Q: The target is a DUF3240 domain-containing protein from Noviherbaspirillum: MEHQYSHVLTLALPAALEEEVLDHLQACPEWVTGFSIAPAEGFGNGMSLPSTLEQVRGRARRRLITILMAQANIEPLLASLHAEFRSPEMAYWITPLIKFGRFA

The starting nanobody, numbered sequentially, is: QVKLEESGGGLVQAGGSLRLSCAASGRTFDTGWSGWFRQTPGKERELVAAILYSRDRTHYADSVKGRFTISRDNAKSTVYLQMNSLKPEDTAVYYCAAVLKGDSEQYWGPGTQVTVSS

This is the structural model for those sequences.
């Protein structure tokens, strides 16, 4: 069957939430066929508490999770993530996907 | 070809209940996922509930969690939304949608009006 990924969903989240978010994604195989995880550092709104001056001046430990998506699955996945992880430190963005292919 | 048709909408007082049904013709609801969406005039359509068929796993919008229940009956090719403790803000056109496994196309019903009076 030809694969019909049309978009890339990228999740950005605190490193501490990684395991819970991955468990959620793995529980939704109809929406999420796979993902890639990259460590990252972040700076901006929704980051760690600023009560420690060094933490406010540093960068937060983050994860970027990249998910190739068919368009129809995006809204239900986002709704499920919102319902489960109502966190200002978790964000997402969506970009169009021109082409997906495998080398074998 | 899959056709989806909703039924069970109507007028109900706040605190009441309704049960929506979505019947499929042409294919069964035995692979993939289906769900209920709703839309009010001037606003974007939003997901209300979804059921993933691999383990009958369900997901709900935060605004309906604990009040609504999605379920399916494979023998009747039908998906249900039981709506309890209805509030005026639940007033909307409710749409059934389905995506079948191995299929990238989303199928939609024509919608059914639900009106909750205060």
């Amino acid at each position: 069957m030809e694969h019909q990924y049309s978009h890339v969903l990228t999740l950005a989240l605190p490193a501490a939430l990684e395991e819970e978010v991955l468990d959620h994604l793995q529980a939704c195989p109809e929406w999420v066929t796979g993902f890639s995880i990259a460590p990252a550092e972040g700076f901006g709104n929704g980051m760690s508490l600023p009560s420690t001056l060094e933490q406010v001046r540093g960068r937060a430990r983050r994860r970027l999770i990249t998910i190739l998506m068919a368009q129809a699955n995006i809204e239900p996945l986002l709704a499920s993530l919102h319902a489960e992880f109502r966190s200002p430190e978790m964000a997402y963005w969506i970009t169009p996907l021109i082409k997906f292919g495998r080398f074998a | 070809q899959v056709k989806l048709e909703e039924s069970g909408g109507g007028l109900v007082q706040a605190g009441g209940s309704l049960r929506l049904s979505c019947a499929a013709s042409g294919r069964t609801f035995d692979t993939g996922w289906s769900g209920w969406f709703r839309q009010t005039p001037g606003k974007e359509r939003e997901l209300v509930a979804a059921i993933l068929y691999s383990r009958d796993r369900t997901h709900y919008a935060d605004s309906v969690k604990g009040r609504f229940t999605i379920s399916r009956d494979n023998a009747k090719s039908t998906v249900y939304l039981q709506m309890n403790s209805l509030k005026p803000e639940d007033t909307a056109v409710y749409y059934c949608a389905a995506v079948l496994k191995g299929d990238s196309e989303q199928y939609w019903g024509p919608g059914t009006q639900v009106t909750v009076s205060s």

Every verdict on binding here comes from scoring predicted structures, so neither structures nor outcomes are measured.

What does the binder swap Leu52→Val in CDR2 do?

A: It comes out behind in the prediction. Leucine rests against the target's Cys28, Glu30 and Trp31 loop, whereas the valine variant has no reliable pose. The shorter side chain may not reach far enough.

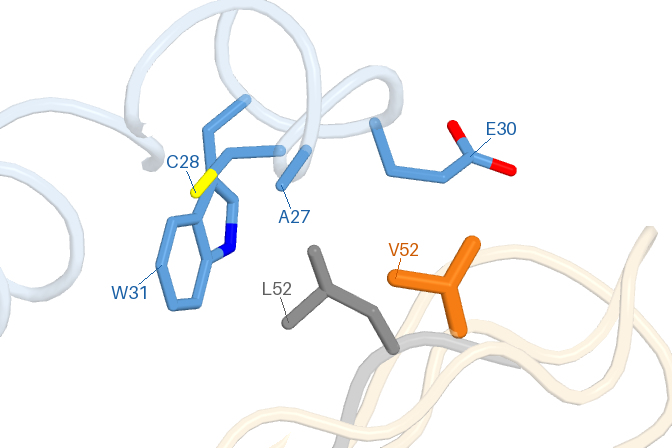
Leu52→Val near target Cys28, Glu30 and Trp31, with the old side chain gray, the new one orange and target residues blue. The close-ups each come from a single predicted structure, whose polar contacts are dashed; the text follows the consensus of the predictions, so the two can differ.

Q: What about Arg55→Asn in CDR2 with Gln106→Ala in CDR3?

A: The pair is far superior by the score and becomes the baseline. Arg55 had no consistent partner, while asparagine hydrogen-bonds to the backbone of target Ala27. Alanine gives up most of glutamine's contact with target Ala72, which now packs against binder Val99 and forms a backbone hydrogen bond with binder Ser104. A smaller side chain may let CDR3 settle closer, but neither swap can be credited alone.

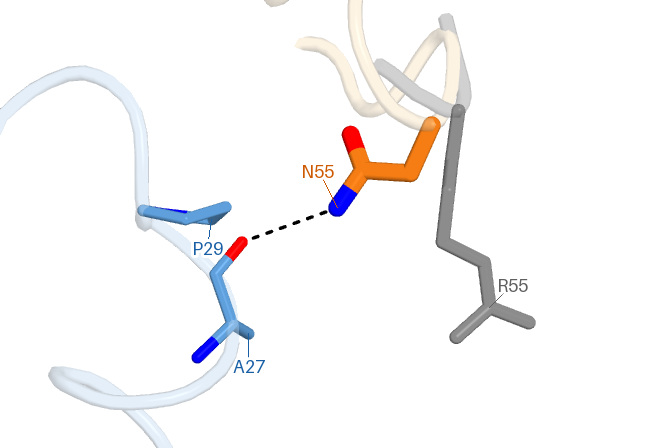
Arg55→Asn beside target Ala27 and Pro29.

Q: How does Leu52→Ile fare?

A: It is computed to be strongly unfavorable. Isoleucine meets the same target residues, Cys28, Glu30 and Trp31, so the contacts don't explain the drop. Like valine, it branches next to the backbone, which may fit this loop poorly.

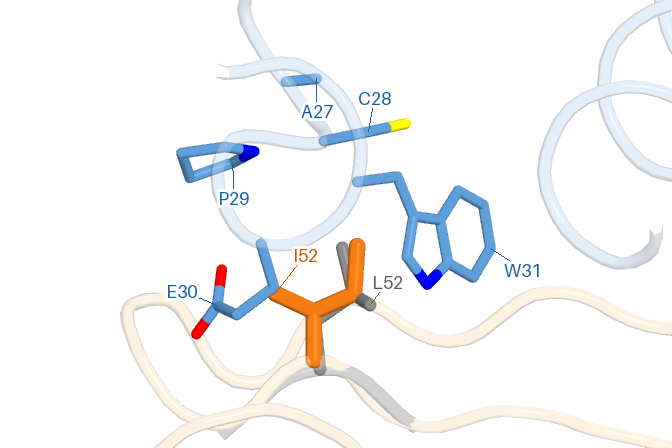
Leu52→Ile with target residues Ala27 through Trp31.

Q: And Ser104→Asn in CDR3?

A: This variant comes out ahead in the prediction and is carried forward. Serine bonded to target Gln4 and the Ala72 backbone. Asparagine keeps the Ala72 bond, packs against Gln4 and Ala70, and adds hydrogen bonds to Ser6 and the Gln71 backbone. Binder Gly102 also pairs with the backbone of target Gln4. The longer amide, able to donate and accept hydrogen bonds, seems to bridge the target's first strand and a nearby helix.

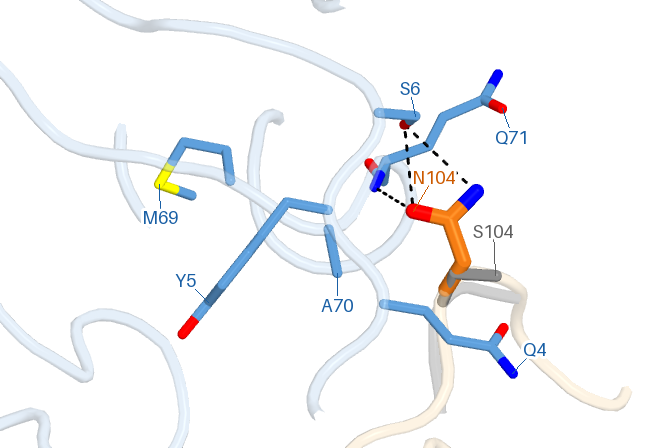
Ser104→Asn among target Gln4, Ser6, Ala70 and Gln71.

Q: What happens with Ala106→Ile?

A: It is inferior by the score. Isoleucine presses on target Ala72, which alanine only grazes, but binder Asn104 loses its bond to target Ser6 and its backbone pairing with Gln71 and Ala72. The bulk may push CDR3 out of position.

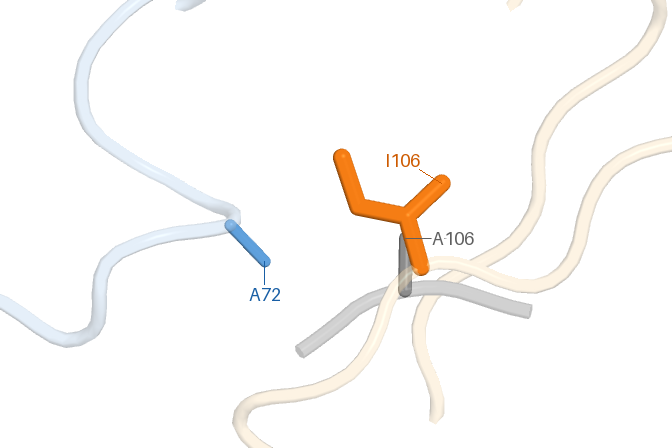
Ala106→Ile next to target Ala72.

Q: What about Gly102→Ser, also in CDR3?

A: The swap is computed to be unfavorable. Glycine's backbone bond to target Gln4 disappears, and serine merely brushes Met1. Binder Asn104 also loses its bonds to target Ser6 and Gln71. The loop may depend on glycine's backbone freedom.

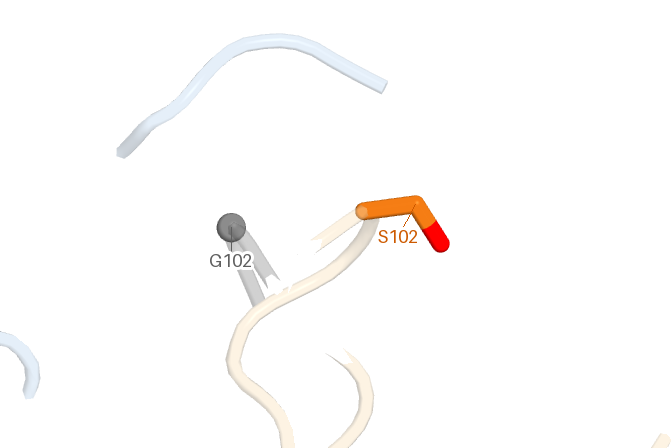
Gly102→Ser, with the old binder laid onto the new pose and no target residue close enough to draw.

Q: And Glu105→Asp?

A: The prediction is about level, so the baseline stays. Either acid only skims target Gln71 and Ala72, suggesting that side-chain length matters little at this CDR3 position.

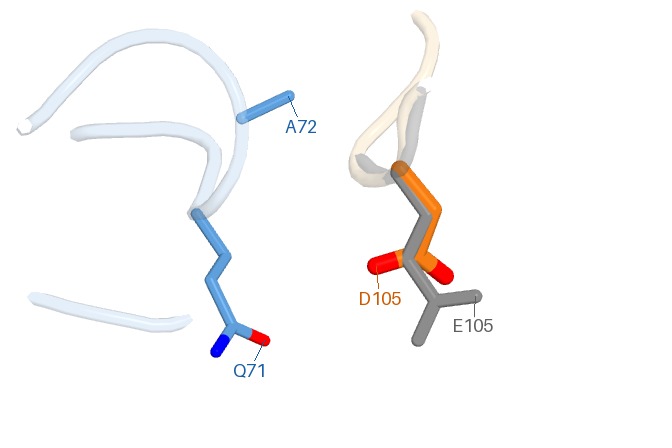
Glu105→Asp near target Gln71 and Ala72.

Q: How do Tyr53→Leu and Ser54→Glu do together in CDR2?

A: They come out behind in the prediction. Both positions keep their backbone bonds to target Glu30, but serine's side-chain hydrogen bond is gone, and glutamate puts a negative charge beside that acid. Repulsion is plausible, though losing the tyrosine could also contribute.

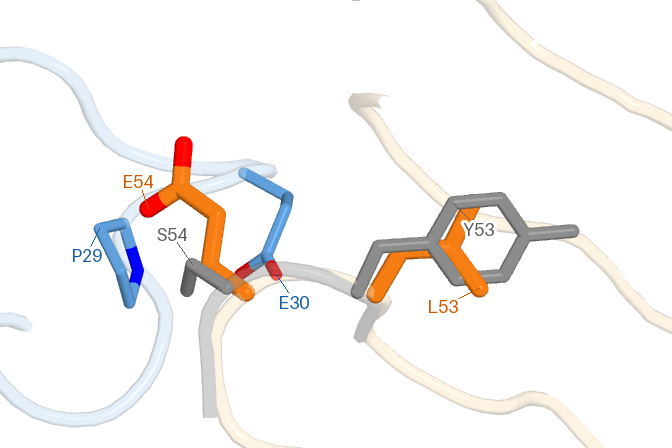
Tyr53→Leu and Ser54→Glu beside target Pro29 and Glu30.

Q: What does Trp33→His do in CDR1?

A: By the score it is far inferior. Tryptophan lies against target Glu30, Trp31 and Pro76 and hydrogen-bonds to Asn73; with histidine, no dependable pose emerges. The smaller ring probably cannot span the gap between the target's loop and helix.

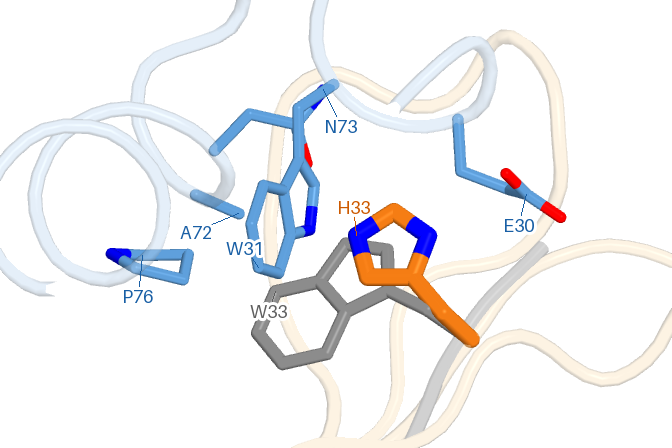
Trp33→His, laid onto the earlier design's pose, with target Glu30, Trp31, Asn73 and Pro76.

Q: And His59→Ile in CDR2?

A: It is computed to be roughly neutral and is not kept. Isoleucine retains histidine's contacts with target Trp31 and Ser80 and adds Ala79. Meanwhile, binder Ala50 loses touch with target Trp31, and binder Arg57 trades target Ala27 for His24. Gains and losses may cancel.

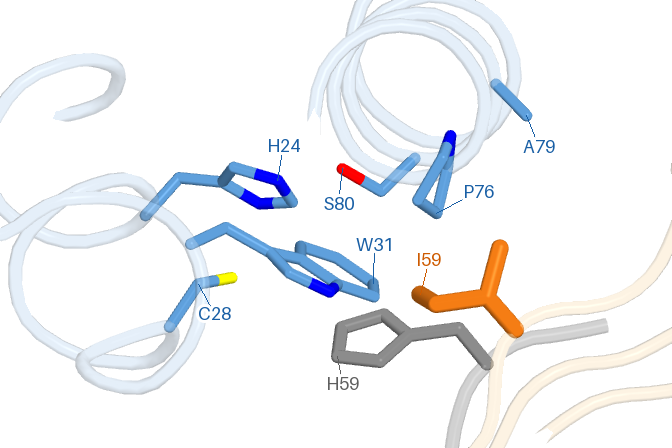
His59→Ile among target Trp31, Ala79 and Ser80.

Q: What about Thr31→Ile in CDR1?

A: Superior by the score, it becomes the baseline. Neither side chain touches the target consistently, although binder Leu47 now packs against target Glu75, and binder Lys101 against target Met1. Any benefit seems indirect, perhaps through the shape of the binder's loops.

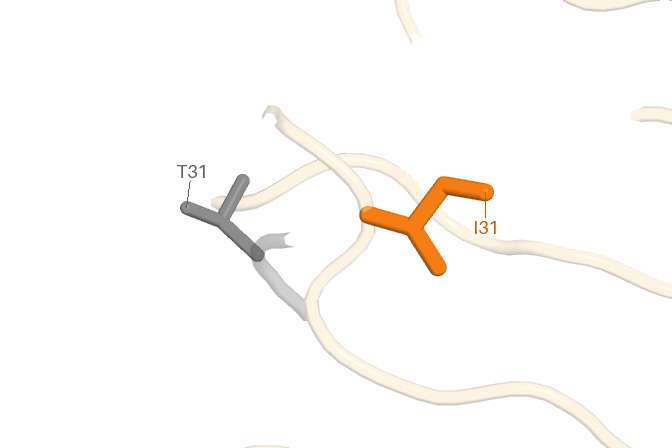
Thr31→Ile, with no target residue close enough to draw.

Q: What if Asn104→Ser restores the original residue?

A: That variant falls behind in the prediction. Serine still touches target Gln4 and bonds to the backbones of Gln71 and Ala72, but loses the Ser6 bond, the Ala70 packing and backbone bonds to Gln4 and Gln71. This supports the value of asparagine's reach.

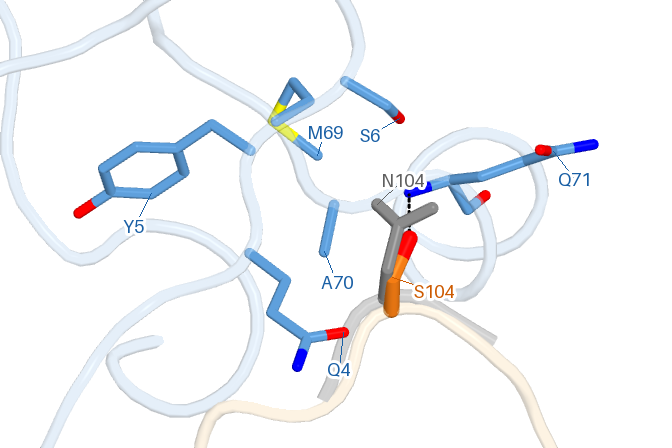
Asn104→Ser among target Gln4, Ser6, Ala70 and Gln71.

Q: How about Ser54→Arg with Gly102→Tyr?

A: The combination is computed to be unfavorable. Arginine leans on target Pro29 and gives up serine's side-chain bond to Glu30 without forming a salt bridge. Tyrosine keeps the backbone bond to target Gln4 and covers Met1, Glu2 and His3. However, binder Asn55 and Arg57 let go of target Ala27, and binder Lys101 leaves Met1. Either swap could be responsible.

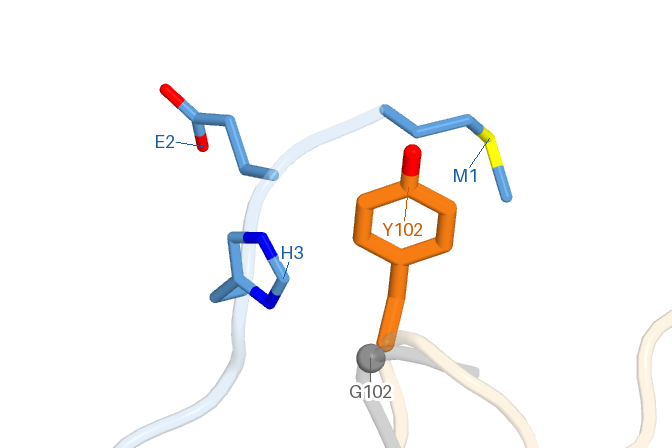
Gly102→Tyr beside target Met1, Glu2 and His3.

Q: And Glu105→Asn?

A: The score is essentially unchanged, and glutamate stays. Asparagine makes the same faint contact with target Gln71 and Ala72, so the charge seems dispensable. Binder Phe37 and Leu47 stop packing against target Glu75, at no evident cost.

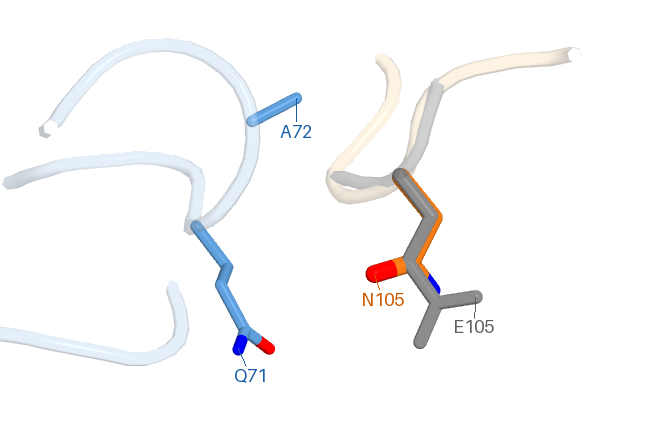
Glu105→Asn near target Gln71 and Ala72.

Q: What comes of Trp33→Lys with Leu52→Ile?

A: They land far behind in the prediction. No trustworthy pose remains to compare with the original packing around target Glu30 and Trp31. Flexible, charged lysine is probably a poor substitute for a broad ring, but isoleucine was already costly alone, so their shares are unclear.

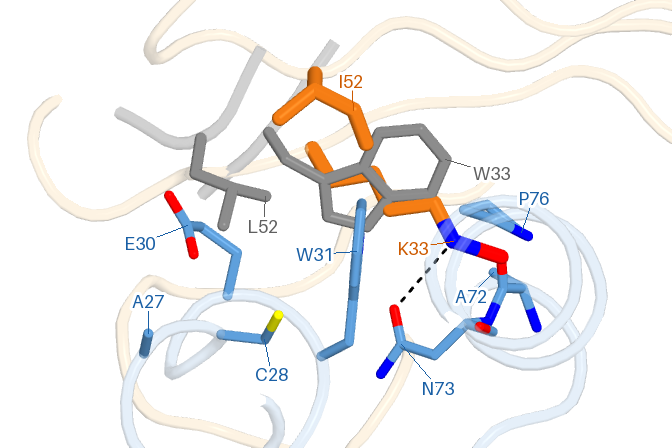
Trp33→Lys and Leu52→Ile with target Cys28, Glu30, Trp31, Asn73 and Pro76.

Q: And Leu52→Ile alone on the current baseline?

A: It is again far inferior by the score. It still meets target Cys28, Glu30 and Trp31, but this time binder Tyr53 loses its backbone bond to Glu30. That fits the idea that side-chain shape here helps position CDR2.

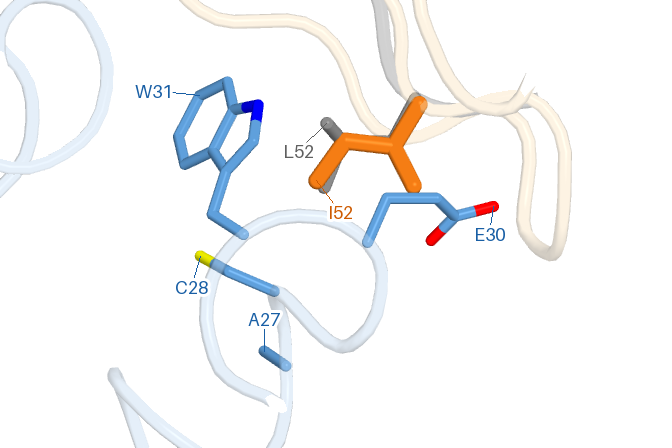
Leu52→Ile near target Ala27, Cys28, Glu30 and Trp31.

Q: What does Ala106→Arg do?

A: It is computed to be highly unfavorable. Where alanine made slight contact, arginine packs against target Ala72, bonds to its backbone and forms a salt bridge with Glu75. Yet binder Phe37 loses its packing and Leu47 its backbone bond with that glutamate, while binder Trp33 loses target Glu30. As with isoleucine, a large side chain appears to gain local contacts at the expense of the wider fit.

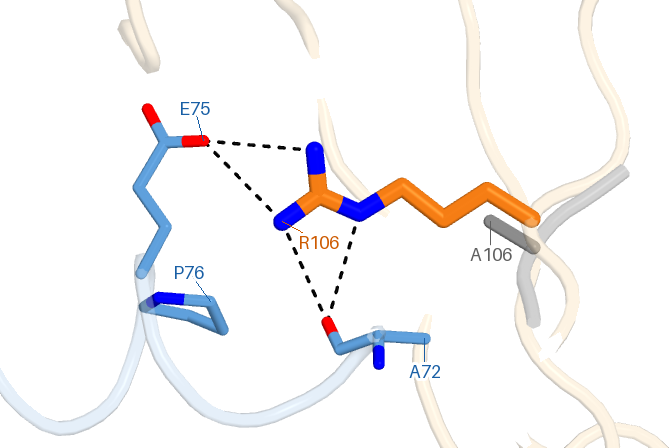
Ala106→Arg with target Ala72, Glu75 and Pro76.

Q: And Gly102→Gln?

A: It comes out behind in the prediction. Glutamine preserves the backbone bond to target Gln4, bonds to the Met1 backbone and packs against Met1 and His3. But binder Lys101 loses target Met1, and binder Leu47 stops packing against target Glu75. Contacts with the target's probably mobile chain end may be worth less than glycine's flexibility.

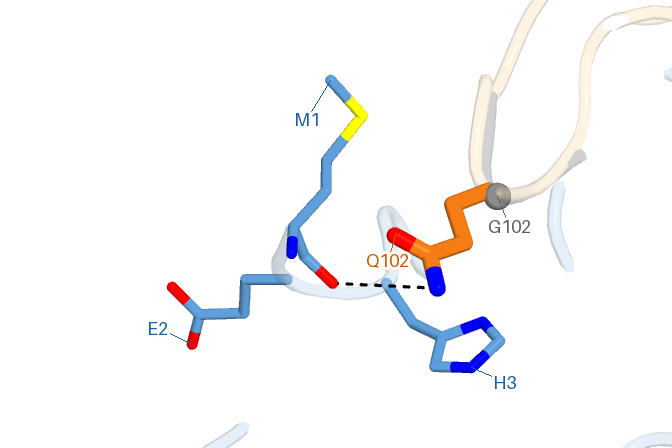
Gly102→Gln beside target Met1, Glu2 and His3.

Q: Which design is best overall?

A: The one carrying Thr31→Ile, Arg55→Asn, Ser104→Asn and Gln106→Ala. It is far ahead of the start in the prediction, with a modelled interface of moderate confidence.

Its sequence is: QVKLEESGGGLVQAGGSLRLSCAASGRTFDIGWSGWFRQTPGKERELVAAILYSNDRTHYADSVKGRFTISRDNAKSTVYLQMNSLKPEDTAVYYCAAVLKGDNEAYWGPGTQVTVSS

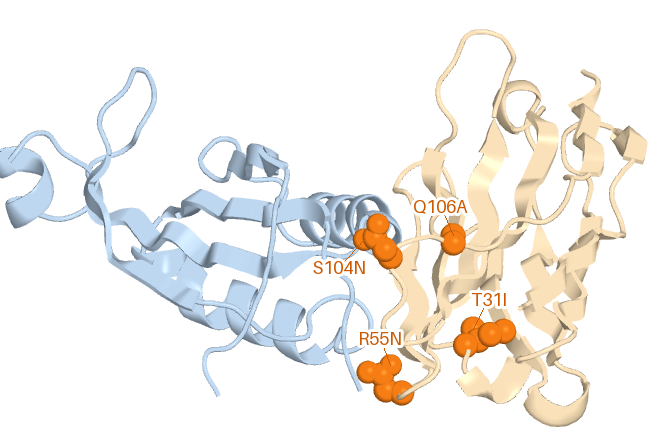
The final complex, with the target pale blue, the binder pale orange and side chains that differ from the start as orange spheres.

Q: What does this target want from a binder?

A: The predictions favor a broad aromatic ring at Trp33 and leucine's particular shape at Leu52, both against the target's Glu30 and Trp31 loop. Nearby, the small polar Ser54 and Asn55 bond to target Glu30 and Ala27, though neither was changed alone. Framework residues Phe37, Leu47 and Asp62 also meet the target, the first two at Glu75 and the last at Arg86.

In CDR3, the predictions favor glycine at 102, asparagine at 104 to link target Ser6 with Gln71, and a small residue at 106. Isoleucine at binder position 31 seems to help indirectly, while positions 59 and 105 tolerate the swaps tried.

They disfavor replacing Trp33, putting valine or isoleucine at 52, and enlarging 102 or 106, even when that adds contacts. Long charged residues at 54 are also suspect, on evidence from paired swaps only.